The target is the damage-inducible protein CinA from Bacillota.

Target sequence: MAQLDEGILNLVRLVKGVMGERRETLSSCESLTGGLFGAYICSVPGASDFYRGGAITYCDSVKNRLGVSAEVLKTKTAISGECAEEMALAAARFTDSDWCVSFTVNAGPTAQDHAPVGCVFIGVAYHGRVKVSRLQLEGERNDLRLECVREGLRLLCHALADAA

Starting binder: MKNYMSKEDLIDVFFDLYKQFGEKFKDSPDFQELMEKFKEIIKEYRKAAGDPDKADEIIAKLMRFLLFIIKYFWDI

Co-folded model of the target and the binder:
């Protein structure tokens, strides 16, 4: 089995502990990360106590089928804060979860609209409200995927600290 | 109630955060104060041996403390 990043695993363990204390649930909606966020969550024993699952909405039509509006996809594109927001809300509804983390990313090789390579939008949803963060990350494709997972967990932890 | 995070898990998270931030913030009085507070909470946990309800409360306190470190010291 490929070696997992221990720092990311430790963040997952913290999220598990906090979700357990709150008696709340988590979901995810991924694009470029391709299930990597969910895979890290599921690698920690007891993840089924709080992680309800998610969706991998790798293309626009799948995003739309999940619940991202055609208007947002046409006017803002998939690589936007608006799309990340709707992805998180849609997956939270789909999974009936309290929290959702969503990811949409330009992995290149070229800039897309106003979204340079490495431009990432991460949404953190809680009961119908979403905080979206725009990040500029560095690295090759798989470095970007892993850093997205780390940043998603950091932003989730930030939101959990605020909700306390 | 069941605590979903062991003391060992909490210590592992703490050491990862310290390893990540320690060099950058080693001279920060705020960071030094937080490190001392973490040590104090660990001592409190050890004193709670034999009282499961108090130990669970202290584990929850440690989790919130680690979230606080992430919120205020893990910047882009």
């Amino acid at each position: 089995m490929a070696q997992l990043d221990e720092g990311i695993l430790n963040l997952v363990r913290l999220v598990k502990g906090v979700m357990g204390e709150r008696r709340e649930t988590l979901s995810s909606c991924e694009s470029l990360t391709g299930g990597l966020f969910g895979a890290y969550i599921c690698s920690v024993p007891g993840a089924s106590d709080f992680y309800r699952g998610g969706a991998i909405t790798y293309c626009d039509s799948v995003k739309n089928r999940l619940g991202v509006s055609a208007e947002v996809l046409k006017t803002k594109t998939a690589i936007s804060g608006e799309c990340a927001e709707e992805m998180a809300l849609a997956a939270a509804r789909f999974t009936d979860s309290d929290w959702c983390v969503s990811f949409t990313v330009n992995a290149g090789p070229t800039a897309q609209d106003h979204a340079p390579v490495g431009c990432v939008f991460i949404g953190v949803a809680y009961h119908g409200r979403v905080k979206v963060s725009r990040l500029q990350l560095e690295g090759e494709r798989n470095d970007l995927r892993l850093e997205c997972v780390r940043e998603g967990l950091r932003l989730l932890c930030h939101a959990l600290a605020d909700a306390a | 109630m069941k605590n979903y995070m062991s003391k060992e898990d909490l210590i592992d998270v703490f050491f990862d955060l310290y390893k990540q931030f320690g060099e950058k913030f080693k001279d920060s009085p705020d960071f030094q104060e937080l490190m001392e507070k973490f040590k104090e909470i660990i001592k409190e946990y050890r004193k709670a041996a034999g009282d499961p309800d108090k130990a669970d409360e202290i584990i929850a306190k440690l989790m919130r403390f680690l979230l606080f470190i992430i919120k205020y010291f893990w910047d882009i």

All structures and binding effects described here are computed predictions; none come from measurements.

## Round 1: M63→R

With M63→R in place, the binder is predicted to engage the target less well than the baseline, the best design so far. M63, in binder helix 3, lies against target L14, G17, V18 and E21. Arginine keeps these neighbors and forms a salt bridge with E21, but binder Y4 loses target G20. The bridge may not repay the cost of bringing a charge onto a largely nonpolar patch.

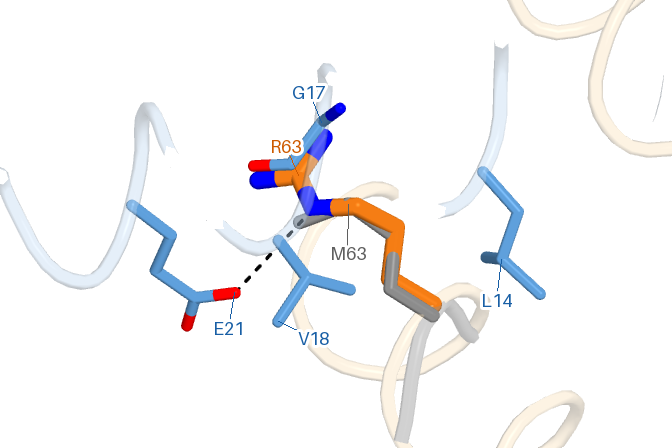
M63→R beside target L14, G17, V18 and E21, with the old side chain gray, the new one orange and target residues blue. Throughout, dashed lines are the polar contacts of just the one model drawn; a bond that most other predictions lack is treated as absent in the text.

## Round 2: V13→T

Modeling suggests that V13→T costs the binder affinity. V13, in binder helix 1, touches target N10 and L14, whereas threonine retains only N10. The two side chains have similar shapes, so trading a methyl for a hydroxyl probably makes a less suitable partner for leucine.

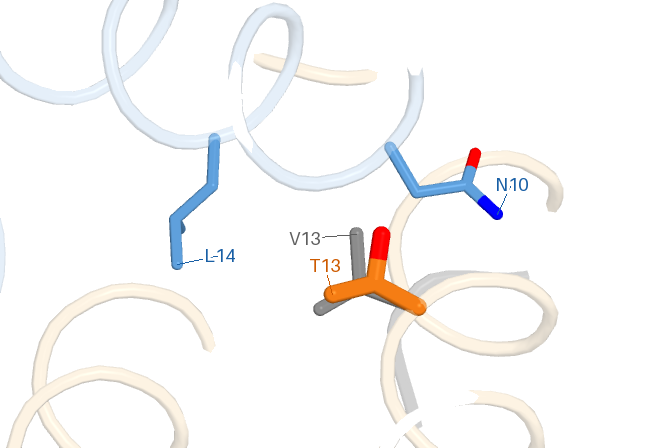
V13→T with target N10 and L14.

## Round 3: L67→K

Against the baseline, L67→K is predicted to make a far poorer binder. From binder helix 3, L67 nestles among target L14, V18, C157, L160 and A161. The lysine variant cannot be placed reliably on the target, so its contacts are unknown. Burying a charge in this hydrophobic pocket is the likely difficulty.

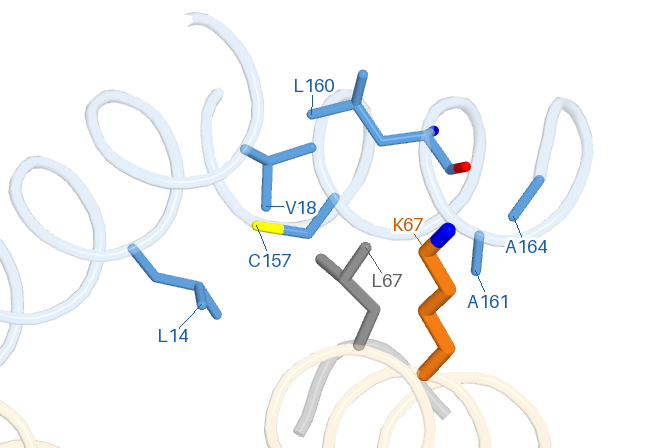
L67→K, laid onto the earlier design's pose, with target L14, V18, C157, L160, A161 and A164.

## Round 4: L67→R

With L67→R, predicted engagement falls far below the baseline. Again the modeled placement is too uncertain to read. Arginine is bulky as well as charged, and the nonpolar residues around the original leucine offer little to replace the water its tip would have to shed.

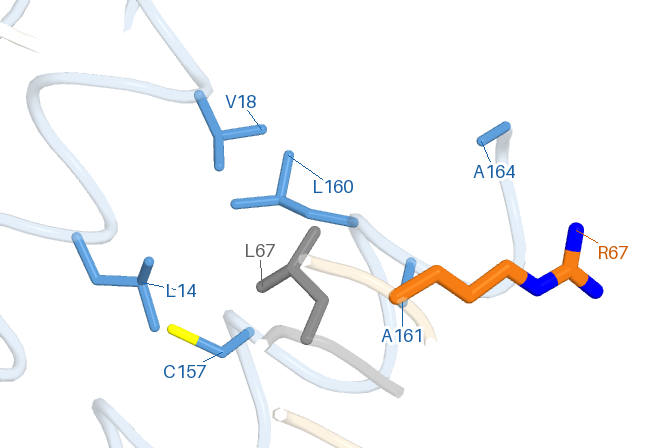
L67→R with target L14, V18, C157, L160, A161 and A164.

## Round 5: M5→E

Upon M5→E, the binder loses affinity in the model. M5, in the binder's N-terminal loop, rests on target R13 and L14; glutamate leaves both and only grazes target K16. Binder D9 picks up target R13, while binder W74 loses target R150. Nearby positive residues evidently do not make an acid a substitute for methionine's nonpolar contact.

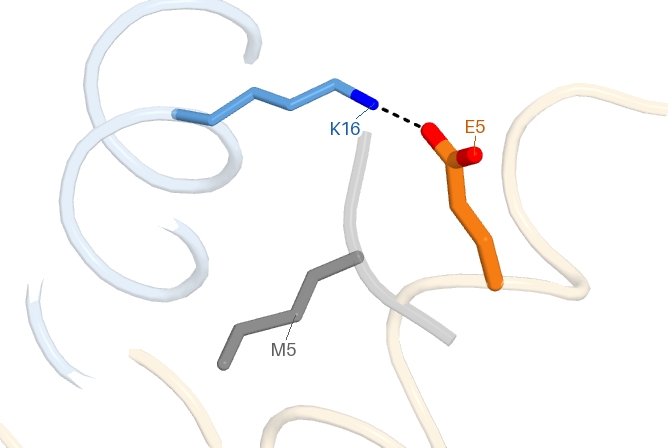
M5→E near target K16, with the old binder laid onto the new pose.

## Round 6: L67→M

L67→M is predicted to leave the binder much weaker than the baseline. Methionine reaches the same pocket residues as leucine, yet elsewhere binder M63 loses target L14, K71 loses target H158, and W74 loses target R150. Charge therefore cannot be the whole story at position 67. Leucine's branched shape may seat the helix in a way that a longer, flexible chain does not.

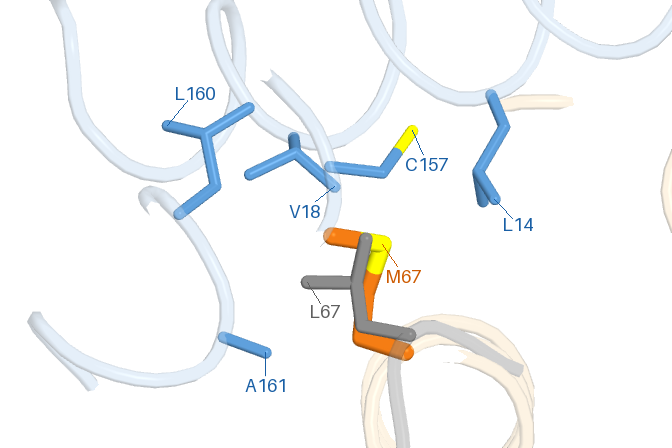
L67→M with target L14, V18, C157, L160 and A161.

## Round 7: K71→Y

With K71→Y, the target is expected to be engaged about as well as by the baseline. K71, in binder helix 3, lies along target H158 and A161 and forms a salt bridge with D162. Tyrosine touches all of them without the bridge, and binder I70 gains a backbone hydrogen bond to H158. These changes may offset each other, and the baseline keeps its lysine.

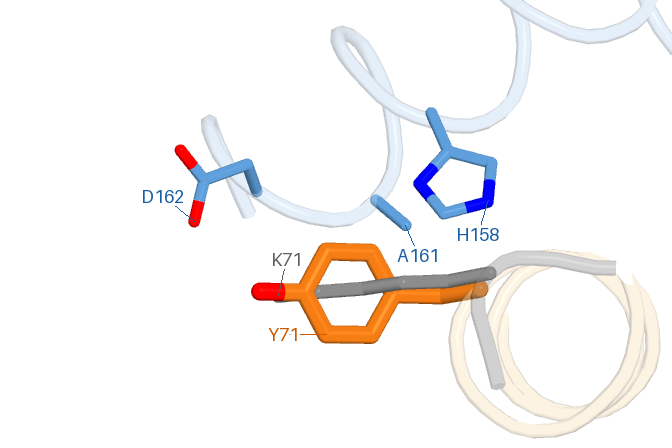
K71→Y with target H158, A161 and D162.

## Round 8: M63→Q

Modeling suggests that the binder roughly retains its affinity upon M63→Q. Glutamine keeps target L14 and G17, gives up V18 and E21, and hydrogen-bonds to the G17 backbone. Binder D9 and R64 gain packing against target R13 and E21, respectively, while binder Y4 loses target G20. The site seems to accept a neutral polar group that finds a partner. With no gain, M63 stays.

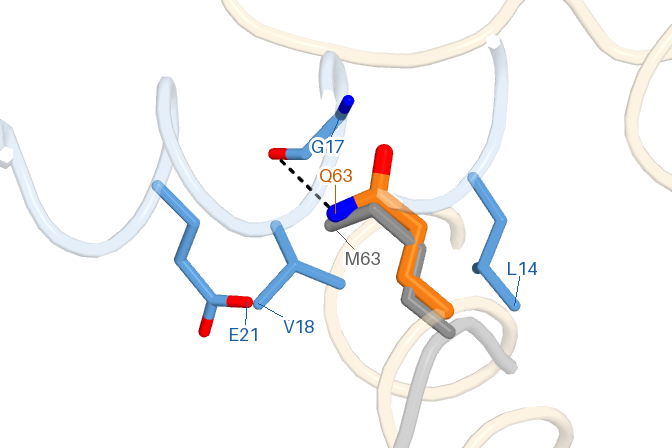
M63→Q with target L14, G17, V18 and E21.

## Round 9: D16→N

Compared with the baseline, D16→N gives a poorer predicted binder. D16, in binder helix 1, sits against target N10 and hydrogen-bonds to it. Asparagine could in principle do likewise, but here it makes only glancing contact. The likely cost is an interaction lost with nothing to replace it.

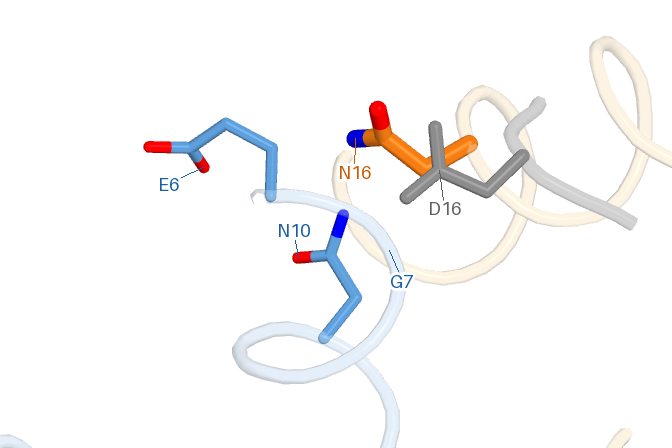
D16→N with target E6, G7 and N10.

## Round 10: D16→A

With D16→A in place, modeled engagement is worse than the baseline's. Alanine's methyl cannot form the hydrogen bond and scarcely reaches target N10. Although alanine generally suits helices, it appears too short to offer this surface anything in return.

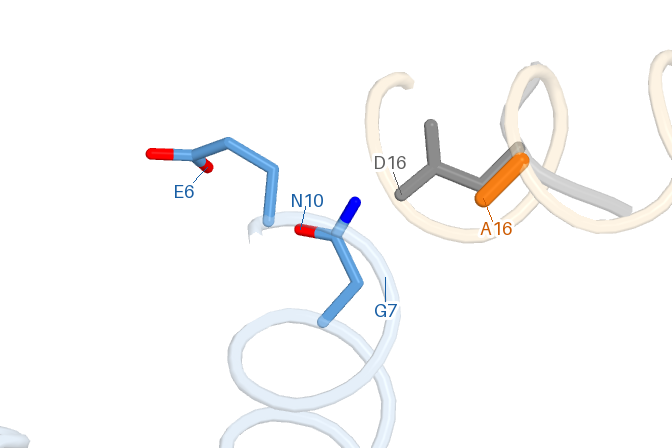
D16→A with target E6, G7 and N10.

## Round 11: M1→G

The model indicates that M1→G increases affinity. M1, at the tip of the binder's N-terminal loop, only brushes target R23, and glycine has no lasting contact with the target. Binder D9 comes to rest against target R13, but it also does so in variants that bring no improvement, so the contacts do not explain the result. G1 is carried forward in the new baseline.

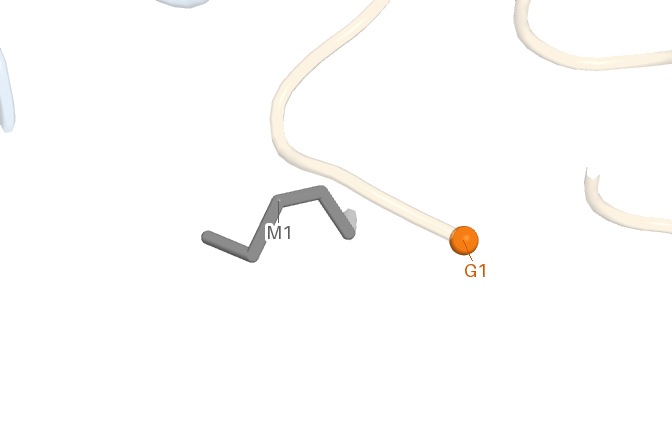
M1→G, with the old binder laid onto the new pose and no target residue close enough to be drawn.

## Round 12: V13→T

Against the baseline, now carrying G1, V13→T is predicted to weaken the binder. As in round 2, threonine keeps target N10 and loses L14. The repeat supports the inference that this position needs a nonpolar surface facing the target's leucine.

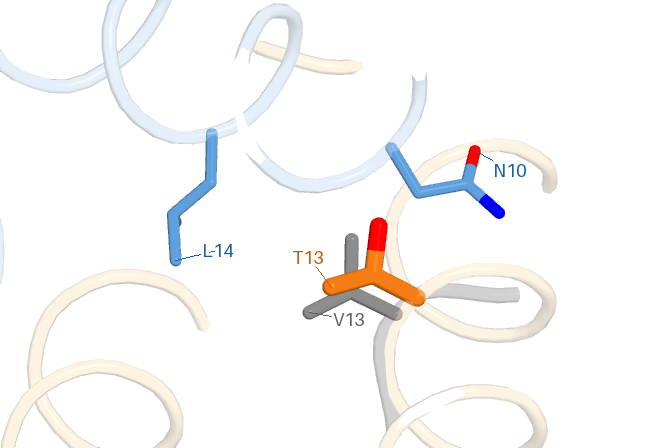
V13→T alongside target N10 and L14.

## Round 13: M63→R

With M63→R added to the G1 baseline, the target is engaged far less well in the model. Arginine again bridges to target E21 while touching L14, G17 and V18. This time binder V13 loses target L14 and binder A60 loses target E21, suggesting that accommodating the long, charged side chain disturbs the surrounding packing.

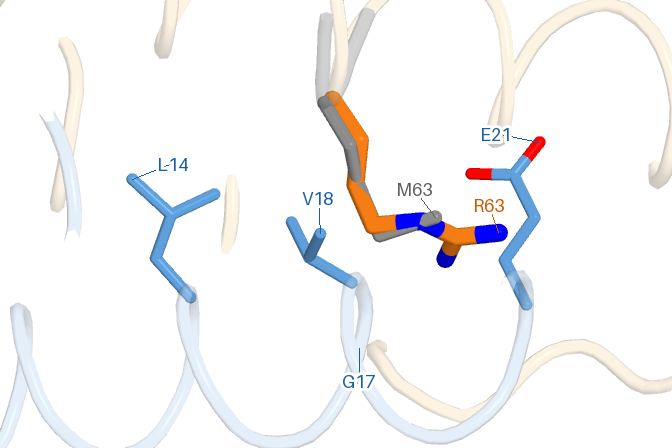
M63→R alongside target L14, G17, V18 and E21.

## Round 14: D16→M

Modeling suggests that the binder gains affinity upon D16→M. Aspartate's hydrogen bond to target N10 disappears, but methionine spreads across target G7, N10 and L11. Asparagine and alanine also lose that bond, without gaining new contacts, so the benefit probably comes from reaching additional nonpolar surface. M16 joins G1 in the baseline.

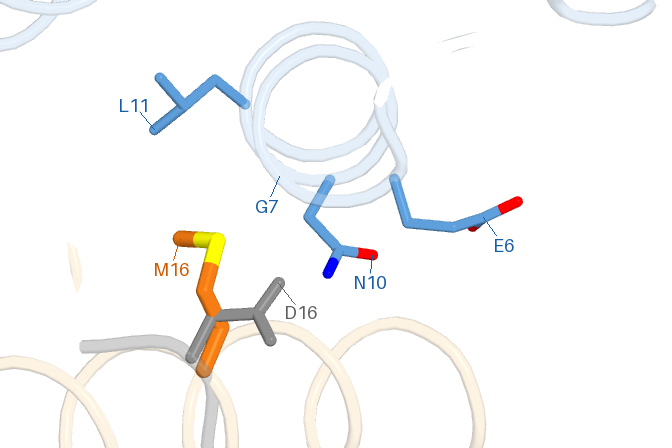
D16→M with target E6, G7, N10 and L11.

## Round 15: I76→R

Against the baseline, I76→R leaves predicted binding essentially unchanged. This is the last residue of the binder's C-terminal loop, and neither isoleucine nor arginine holds a contact with the target. Even a sharp change in chemistry seems to matter little here, and the mutation is not kept.

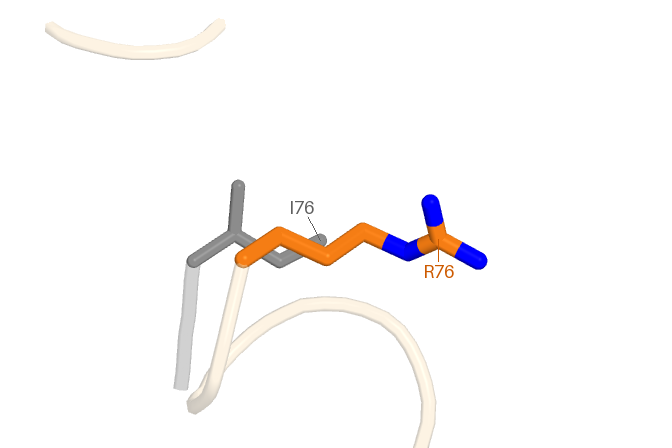
I76→R, with no target residue close enough to be drawn.

## Round 16: A60→N

With A60→N, the binder is expected to engage the target less well than the baseline does. A60, in binder helix 3, touches target E21, and so does asparagine. Binder K2 also moves away from the like-charged target R23, which should be no handicap. The contacts leave the decline unexplained, though asparagine's lower preference for helices may contribute.

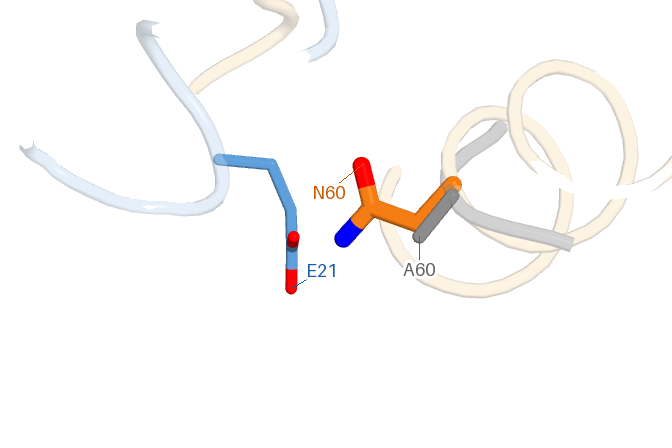
A60→N with target E21.

## Round 17: M63→R

Upon M63→R in the baseline carrying G1 and M16, modeled affinity drops sharply. Arginine forms its salt bridge with target E21 and touches G17 and V18, but now loses L14. Binder Y4 loses target G17 and E21, and binder K2 leaves the vicinity of target R23. The bridge appears in every background tested and never rescues the mutation.

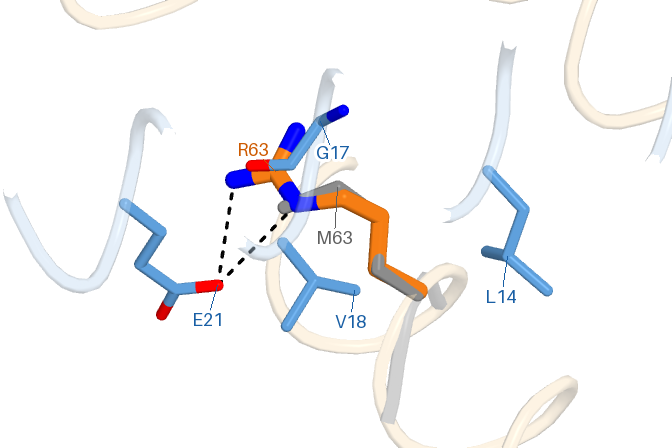
M63→R shown with target L14, G17, V18 and E21.

## Round 18: M5→Y

M5→Y is predicted to make a far poorer binder than the baseline. Tyrosine abandons methionine's contacts with target R13 and L14 and lies against G17 instead. Binder Y4 loses target G17 and E21, and binder K2 draws away from target R23, so the bulky ring may displace the loop. Like glutamate, tyrosine fails to preserve the contact with L14.

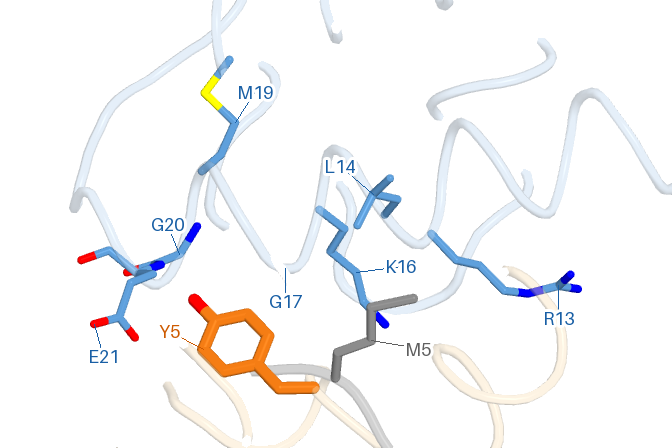
M5→Y with target R13, L14, K16, G17, M19, G20 and E21.

## The resulting design

The best design carries M1→G and D16→M. It is predicted to bind far better than the starting binder, and its interface is modeled with confidence.

Final binder: GKNYMSKEDLIDVFFMLYKQFGEKFKDSPDFQELMEKFKEIIKEYRKAAGDPDKADEIIAKLMRFLLFIIKYFWDI

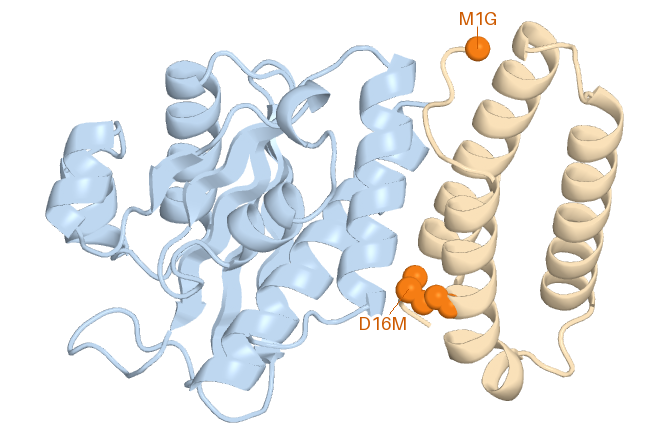
The whole final complex, with the target pale blue, the binder pale orange and the side chains that differ from the start as orange spheres.

## What CinA wants from a binder

The predictions favor nonpolar coverage of the target's helical surface around L14, V18, C157, L160 and A161. At its center they favor leucine at binder position 67, where lysine, arginine and even methionine fare far worse. Binder M5, V13, M63 and L66 all converge on target L14. Position 5 prefers methionine to an acid or an aromatic ring, position 13 prefers valine to threonine, and position 63 accepts methionine or glutamine.

Toward the edges, the predictions favor a long nonpolar side chain at binder position 16, reaching target G7 and L11, along with alanine over asparagine at 60 and glycine over methionine at 1. Position 71 takes lysine or tyrosine, and 76 appears permissive. Binder Y4, I70 and W74 add packing, and binder R64 forms a salt bridge with target E21, but no mutation tests these positions directly.

The changes to avoid are positive charge at binder positions 63 and 67, substitutions at 5 or 13 that give up target L14, and short side chains at 16 that lose the hydrogen bond to target N10 without adding contact. In these models, a new salt bridge does not make up for disturbed packing.